Mutating an antibody Fv against PqqD

The target is the pyrroloquinoline quinone biosynthesis peptide chaperone PqqD from Alphaproteobacteria.

Target sequence: MRPERRRAFVTPASRPRLRRHVRLQFDPVRNAWALLSPERVFWPDEVSLDILRRCDGQATMGEMVSALAAEYDADEREVAADVTAFLQEWTDNLLVTL

Starting Fv, numbered sequentially along each chain: VH: EVQLVQSGAEVKKPGASVKVSCKASGYTFTSAYISWVRQAPGQRLEWMGYIYPRLGYTKYNEKFTGRVTITRDTSASTAYMELSSLRSEDTAVYYCARFDYDILKNNYIYFDYWGQGTLVTVSS VL: DIQMTQSPSSLSASVGDRVTITCRASQDIFNSLNWYQQKPGKAPKLLLYYASNLASGVPSRFSGSGSGTDYTLTISSLQPEDFATYFCQQSQSTPWTFGGGTKVEIK

Predicted complex (target, then binder):
Amino acid sequence: MRPERRRAFVTPASRPRLRRHVRLQFDPVRNAWALLSPERVFWPDEVSLDILRRCDGQATMGEMVSALAAEYDADEREVAADVTAFLQEWTDNLLVTL
Amino acid sequence: EVQLVQSGAEVKKPGASVKVSCKASGYTFTSAYISWVRQAPGQRLEWMGYIYPRLGYTKYNEKFTGRVTITRDTSASTAYMELSSLRSEDTAVYYCARFDYDILKNNYIYFDYWGQGTLVTVSS
Amino acid sequence: DIQMTQSPSSLSASVGDRVTITCRASQDIFNSLNWYQQKPGKAPKLLLYYASNLASGVPSRFSGSGSGTDYTLTISSLQPEDFATYFCQQSQSTPWTFGGGTKVEIK
Repeated sequence: MRPERRRAFVTPASRPRLRRHVRLQFDPVRNAWALLSPERVFWPDEVSLDILRRCDGQATMGEMVSALAAEYDADEREVAADVTAFLQEWTDNLLVTL
Repeated sequence: EVQLVQSGAEVKKPGASVKVSCKASGYTFTSAYISWVRQAPGQRLEWMGYIYPRLGYTKYNEKFTGRVTITRDTSASTAYMELSSLRSEDTAVYYCARFDYDILKNNYIYFDYWGQGTLVTVSS
Repeated sequence: DIQMTQSPSSLSASVGDRVTITCRASQDIFNSLNWYQQKPGKAPKLLLYYASNLASGVPSRFSGSGSGTDYTLTISSLQPEDFATYFCQQSQSTPWTFGGGTKVEIK
């Protein structure tokens, strides 16, 4: 039984990490990266994999945005909006902790 | 509704480059991926690569790495494919095609809408 | 790369006939198989996705089945507008690859 929870909000200082028992694993039979969780298996696309690999509890969201913007030669504001939306959705789905 | 409208046919000489445009309408351009697929006369369809328009992230078929560049202009809702160092075997119809993917929904990947195609003819 | 083999390469059939087209992948693609129809001078049109799901607006005479490496497109009662080339395509692993096509000619 769980008490009512406050929504955790993504900020530039957040240090996202995959939740306990959530991990990326390469599946050689499917030749694809899976995100394994206790209840489900997910199949991230290349963009999502790039974000999830950086969710190691060490990098801040701000550092991820800067790195991804440089990698894609993209506007930091747009990258920040996308990464924030992604991380917020995955935090709300209990796959990422902030 | 959803439409992908491509630029017109091109005739090129070997060694030149071609840039084909694909203008999207009827949906939010940055919400779905754009692939490029070609079909040489009498040949099967061949996937060349895709772009995620929001970030400009690309993935290429290694067969074309070094010769193909996929870009976009989000303000114009337009994707582009540029193929360089053209050869006669690059003569084909070039299509853009849309696909969507949401990992949390685990939806399937398929090309739901296609451009009308752009014939590129490479001849000396 | 995953190779896709279609058979037959062409066929002729009469209006009302049942037509079956097969597609084989060089390895398991876990039902990540799509079917397209292409008429001369036109772009491909999606018919089926994930082996058996009918795309929006596609007549119910089209159906798909299969699993693993072997997949089938069936047209239960061929209509005059069904003369076209049909392609399978796998979306399991990049590079995404297409079958060689099956040309359906109506007598």

The structures and binding effects below may be plausible, but all are computed and none is measured.

The first trial changes heavy-chain Tyr50 to Leu and Tyr57 to Trp. In CDR-H2, Tyr50 only grazes target Glu46, while Tyr57 rests against Glu46, Val47 and Tyr72. Given these mutations, the binder is predicted to bind worse. No reliable pose emerges, so contacts cannot explain the loss, though Trp may be too bulky here. The starting design remains the incumbent, the best so far.

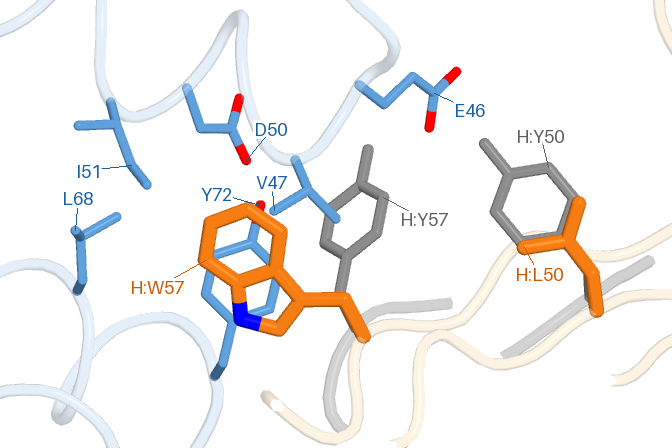
Heavy-chain Tyr57 to Trp and Tyr50 to Leu near target Glu46, Val47 and Tyr72, with old side chains gray, new ones orange and target residues blue. Only one of the repeated predictions is pictured each time, with dashes for its possible hydrogen bonds; the text goes by what most predictions agree on, which may be fewer bonds.

Next come heavy-chain Tyr50 to Asp and Leu104 to Met. Tyr50 has only its glancing contact, but Leu104, in CDR-H3, lies against target Phe42, Glu89, Trp90 and Asn93. The predicted interaction matches the incumbent's. Asp50 makes no lasting contact. Met104 keeps leucine's partners, reaches Leu95 and hydrogen-bonds to Arg40 through its backbone. One flexible hydrophobic side chain apparently substitutes for another, and neither mutation is kept.

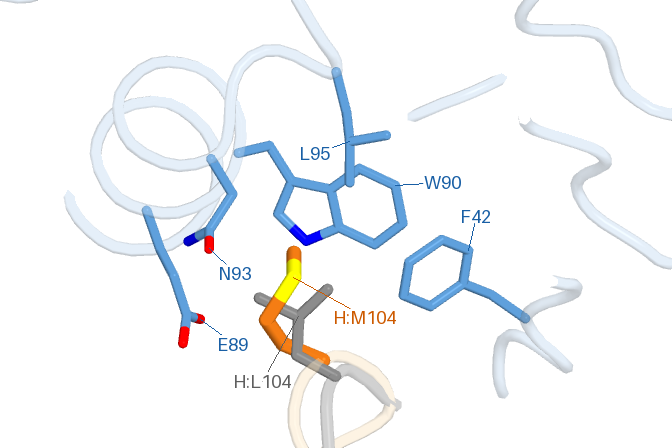
Heavy-chain Leu104 to Met beside target Phe42, Trp90 and Leu95.

Heavy-chain Leu104 to Met is then paired with heavy-chain Tyr33 to Gln, replacing a CDR-H1 residue that hydrogen-bonds to target Asp45. Relative to the incumbent, this is expected to bind about the same. Met104 repeats its contacts, while Gln33 merely brushes Asp45. The tyrosine's hydrogen bond seems dispensable, unless Met104 offsets its loss. The incumbent stays.

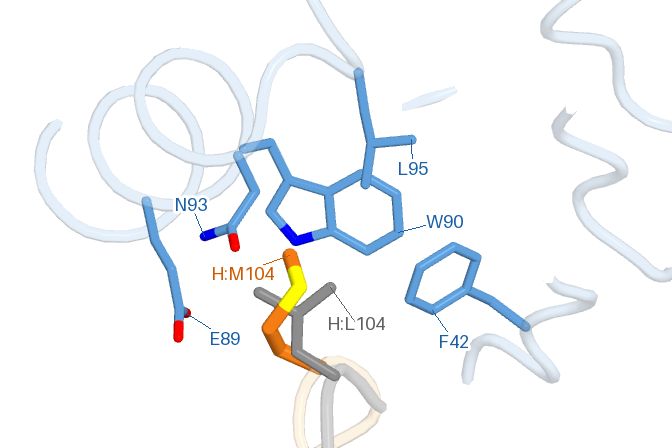
Heavy-chain Leu104 to Met among target Phe42, Glu89, Trp90, Asn93 and Leu95.

The fourth trial examines heavy-chain Thr30 to Ala and Ile103 to Phe. Thr30 has no stable contact, whereas Ile103, in CDR-H3, nestles among target Phe42, Trp43, Pro44, Ser48 and Trp90. Predicted binding is greatly enhanced. Phe103 keeps all those partners and adds Leu35 and Leu52, and heavy-chain Arg54 picks up Glu78. The ring likely fills a hydrophobic pocket that isoleucine leaves partly empty. Ala30 stays clear of the target, though an indirect contribution is possible. Both mutations enter the new incumbent.

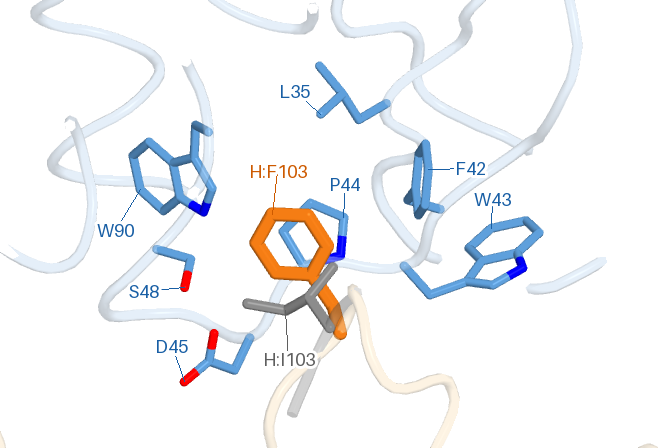
Heavy-chain Ile103 to Phe amid target Leu35, Phe42, Trp43, Pro44 and Trp90.

Now heavy-chain Tyr33 to Phe accompanies light-chain Phe30 to Ser. In the incumbent, Tyr33 hydrogen-bonds to target Asp45 and leans on Val47, and Phe30, in CDR-L1, covers target Val29 and Arg30. With these applied, binding is expected to weaken sharply. The pose changes, leaving Phe33 against Val29 and Arg30 and Ser30 without a partner. Losing the hydroxyl and the light-chain ring together may remove two points that orient the Fv. Both mutations are dropped.

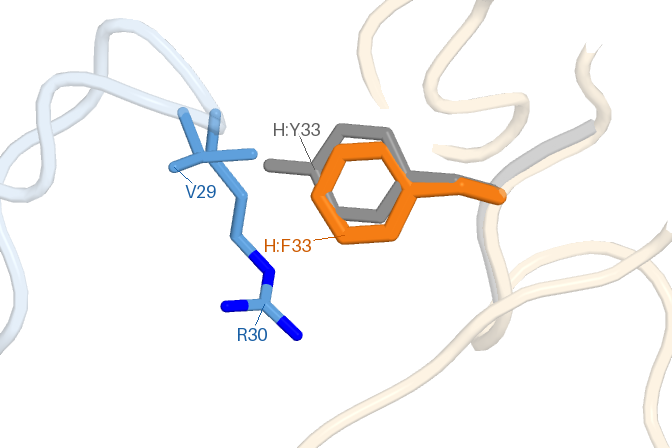
Heavy-chain Tyr33 to Phe near target Val29 and Arg30, with the old binder laid onto the new pose.

The next pair is heavy-chain Arg54 to Asp and Leu104 to Arg. Arg54, in CDR-H2, touches target Glu78 and forms a salt bridge with Asp82, and Leu104 sits against Phe42 and Trp90. This variant is predicted to bind far worse and is discarded. It has no trustworthy pose, but the chemistry suggests two problems: Asp54 would face acidic neighbours, and Arg104 would put a charge on a largely hydrophobic patch.

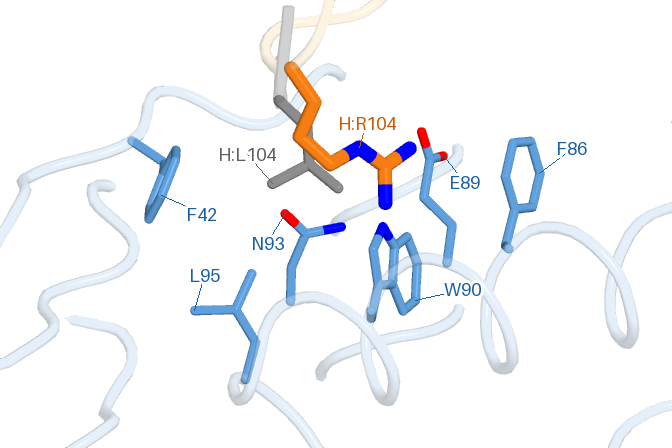
Heavy-chain Leu104 to Arg near target Phe42, Glu89 and Trp90, with the variant laid onto the earlier design's pose.

The seventh trial combines heavy-chain Phe103 to Ile with Asn106 to Asp. Phe103 occupies the pocket, and nearby Asn106 just reaches target Arg40. The predicted interaction is much weaker than the incumbent's. Ile103 touches only Pro44 and Trp90, and Asp106 finds no steady partner. Since Ala30 is still present, this supports the ring as the source of the earlier gain, although Asp106 could share the blame. Phe103 and Asn106 stay.

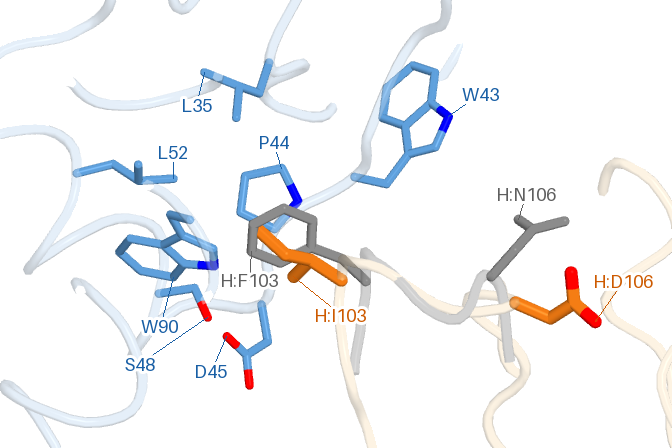
Heavy-chain Phe103 to Ile and Asn106 to Asp, with target Leu35, Pro44, Leu52 and Trp90.

Heavy-chain Leu104 to His is tried with light-chain Gln92 to Glu. Leu104 has its usual partners, including target Asn93, and Gln92, in CDR-L3, hydrogen-bonds to the backbone of target Arg30. Relative to the incumbent, the pair is predicted to bind worse and is not kept. His104 loses Asn93, while Glu92 trades the hydrogen bond for a salt bridge with Arg30. Histidine may be too polar for its patch, and an exposed salt bridge often gains little over contact with water.

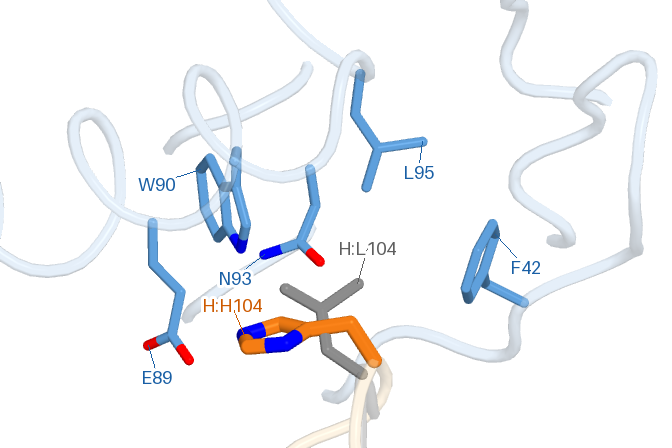
Heavy-chain Leu104 to His beside target Phe42, Glu89, Trp90 and Asn93.

The ninth trial examines heavy-chain Tyr50 to Met and Tyr57 to Asp, again replacing the tyrosine at the edge of target Glu46 and the one against Glu46, Val47 and Tyr72. Predicted binding is severely diminished, and the incumbent stands. Without a dependable pose the reason is uncertain. Position 50 appeared tolerant earlier, so suspicion falls on Asp57, which removes a ring and brings negative charge near Glu46.

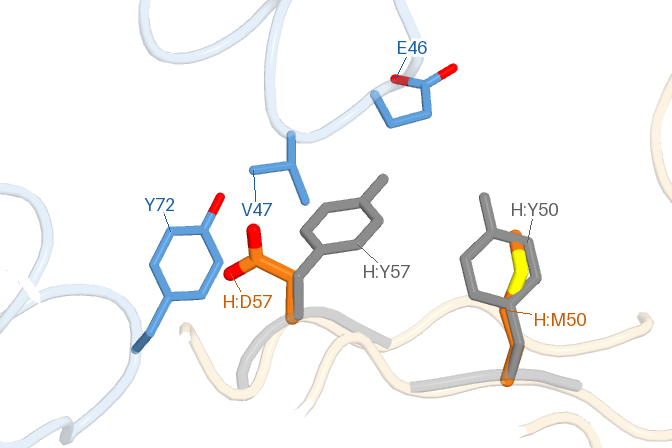
Heavy-chain Tyr57 to Asp and Tyr50 to Met near target Glu46, Val47 and Tyr72, with the variant laid onto the earlier design's pose.

Then come heavy-chain Tyr101 to Asp and light-chain Phe30 to Leu. Tyr101, in CDR-H3, lies on target Asp45 and hydrogen-bonds to the Trp43 backbone, while Phe30 spans Val29 and Arg30. Modelled binding weakens greatly. Asp101 sits close to Asp45, Leu30 retains only Arg30, and light-chain Gln92 loses its hydrogen bond. Repulsion between the aspartates is a likely cause, perhaps compounded by the looser light-chain contact. Neither mutation survives.

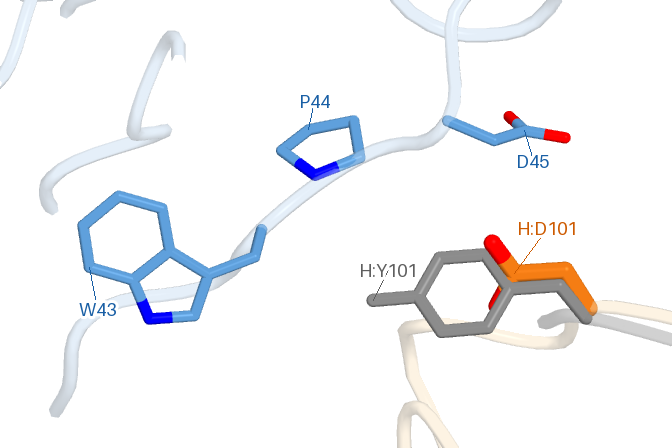
Heavy-chain Tyr101 to Asp beside target Trp43, Pro44 and Asp45.

Heavy-chain Tyr101 to Pro is combined with Asp102 to Gln. Tyr101 touches target Trp43 and Asp45, and Asp102 lies near the like-charged Glu89. The binder is expected to bind no differently, so the incumbent remains. Pro101 still rests on Asp45, Gln102 has no steady contact, and heavy-chain Asn107 takes over hydrogen bonding to the Trp43 backbone. That substitution and the relieved repulsion may offset the missing tyrosine. Asp101's problem thus looks more like charge than size.

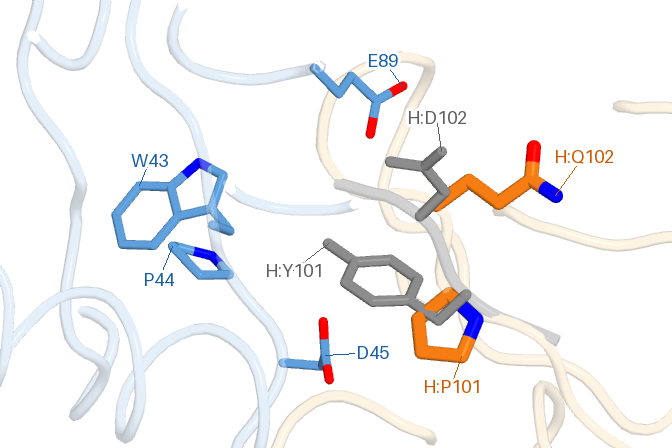
Heavy-chain Tyr101 to Pro and Asp102 to Gln, with target Trp43, Asp45 and Glu89.

The twelfth trial makes heavy-chain Phe103 to Asn and Leu104 to Phe, altering the neighbours that both contact target Phe42 and Trp90. The predicted interaction is weaker than the incumbent's, and both are dropped. Asn103 hydrogen-bonds to Ser48 but otherwise holds only Trp90. Phe104 keeps leucine's contacts and adds Leu95. A polar bond and a ring next door apparently cannot replace a filled pocket.

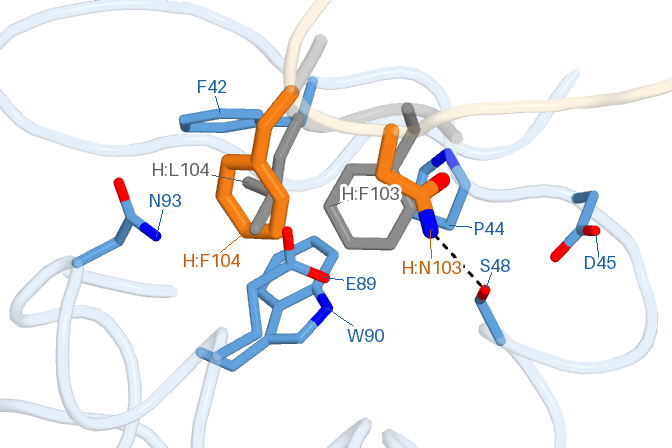
Heavy-chain Phe103 to Asn and Leu104 to Phe near target Phe42, Ser48 and Trp90.

Next are heavy-chain Tyr57 to His and light-chain Gln92 to Leu. Tyr57 lies against target Glu46, Val47 and Tyr72, and Gln92 bonds to the Arg30 backbone. Relative to the incumbent, this is predicted to bind better. His57 keeps those contacts and adds a hydrogen bond to Asp50. Leu92 rests against Arg30, while light-chain Ser93 takes over the backbone bond. A compact ring that donates a hydrogen bond plausibly suits this acidic surface, and leucine can cover arginine's aliphatic stem. Either may drive the gain, and both join the incumbent.

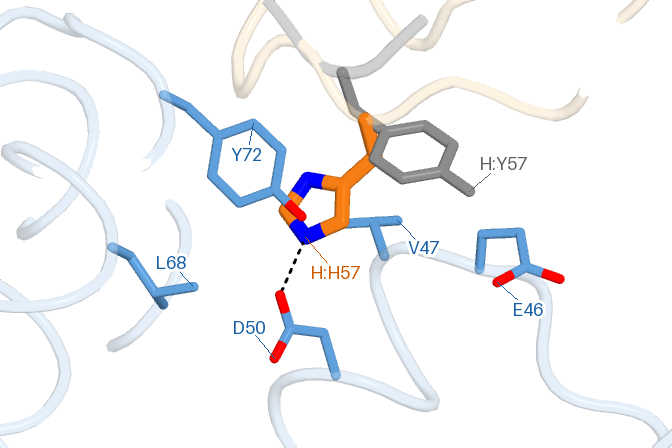
Heavy-chain Tyr57 to His among target Glu46, Val47, Asp50 and Tyr72.

The fourteenth trial examines heavy-chain Tyr108 to Ser and light-chain Ser32 to Glu, in CDR-H3 and CDR-L1. Neither original residue contacts the target consistently. Predicted binding is essentially unaffected. The replacements also stay out of contact, which probably explains the result, although heavy-chain Tyr52 exchanges a hydrogen bond to target Asp82 for contact with Phe86. The incumbent is unchanged.

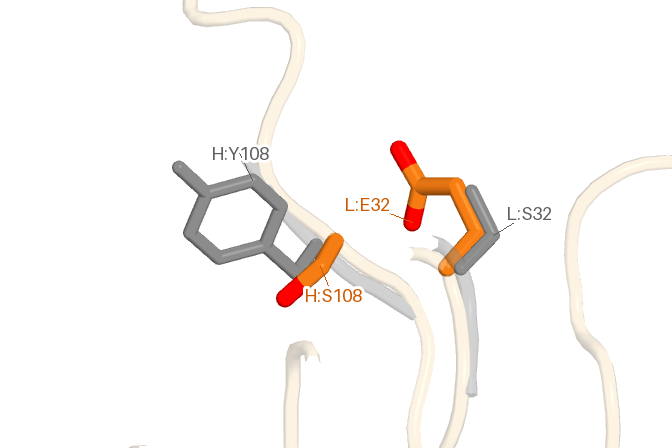
Heavy-chain Tyr108 to Ser and light-chain Ser32 to Glu, with no target residue close enough to draw.

Light-chain Ser32 to Glu is then paired with heavy-chain Asp102 to Pro. Ser32 has no partner, and Asp102 sits near target Glu89. With these applied, binding is expected to weaken. Pro102 makes no stable contact and Glu32 now forms a salt bridge with target Arg30, but heavy-chain His57 loses Asp50. Because Glu32 and Gln102 each appeared in neutral variants, proline's constraint on the loop is the likelier cause. Neither mutation is kept.

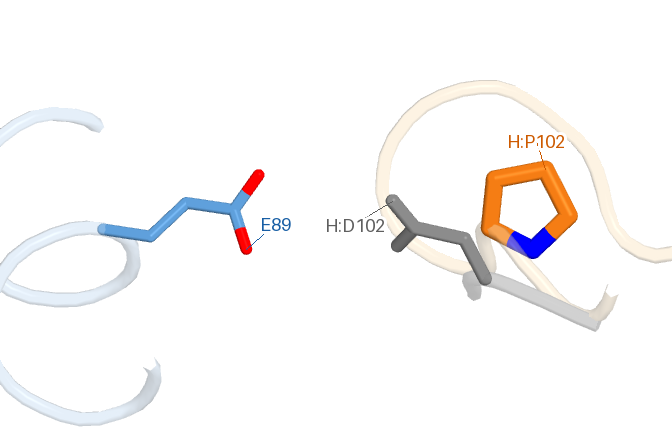
Heavy-chain Asp102 to Pro near target Glu89.

The best design overall carries heavy-chain Thr30 to Ala, Tyr57 to His and Ile103 to Phe, plus light-chain Gln92 to Leu. It has a confidently modelled interface and is predicted to bind far better than the start.

Final sequence: VH: EVQLVQSGAEVKKPGASVKVSCKASGYTFASAYISWVRQAPGQRLEWMGYIYPRLGHTKYNEKFTGRVTITRDTSASTAYMELSSLRSEDTAVYYCARFDYDFLKNNYIYFDYWGQGTLVTVSS VL: DIQMTQSPSSLSASVGDRVTITCRASQDIFNSLNWYQQKPGKAPKLLLYYASNLASGVPSRFSGSGSGTDYTLTISSLQPEDFATYFCQQSLSTPWTFGGGTKVEIK

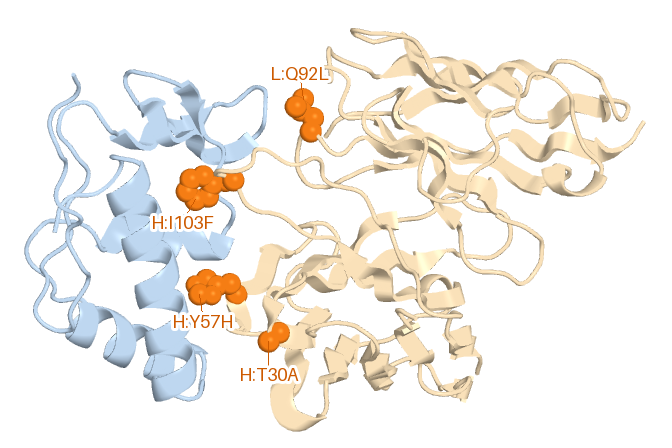
The final complex, with the target pale blue, the binder pale orange and side chains that differ from the start as orange spheres.

For this target, the predictions most clearly favor an aromatic ring at heavy-chain 103, filling the pocket around target Leu35, Phe42, Pro44 and Trp90, with Leu or Met beside it at 104. Along the acidic face they favor heavy-chain hydrogen-bond donors and positive charges: Tyr33 at target Asp45, His57 at Asp50, Lys59 at Glu46, and Tyr52 and Arg54 at Asp82. Heavy-chain Leu55 adds hydrophobic contact with target Val47 and Val79. On the light chain they favor keeping Phe30 and placing Leu92 against target Arg30, where neither salt bridge comes with a gain.

The predictions disfavor Asp at heavy-chain 54, 57 or 101, smaller side chains at 103, Arg or His at 104, and possibly Trp at 57 or Pro at 102. Every mutation was tried with a partner, so these single-position preferences remain inferences.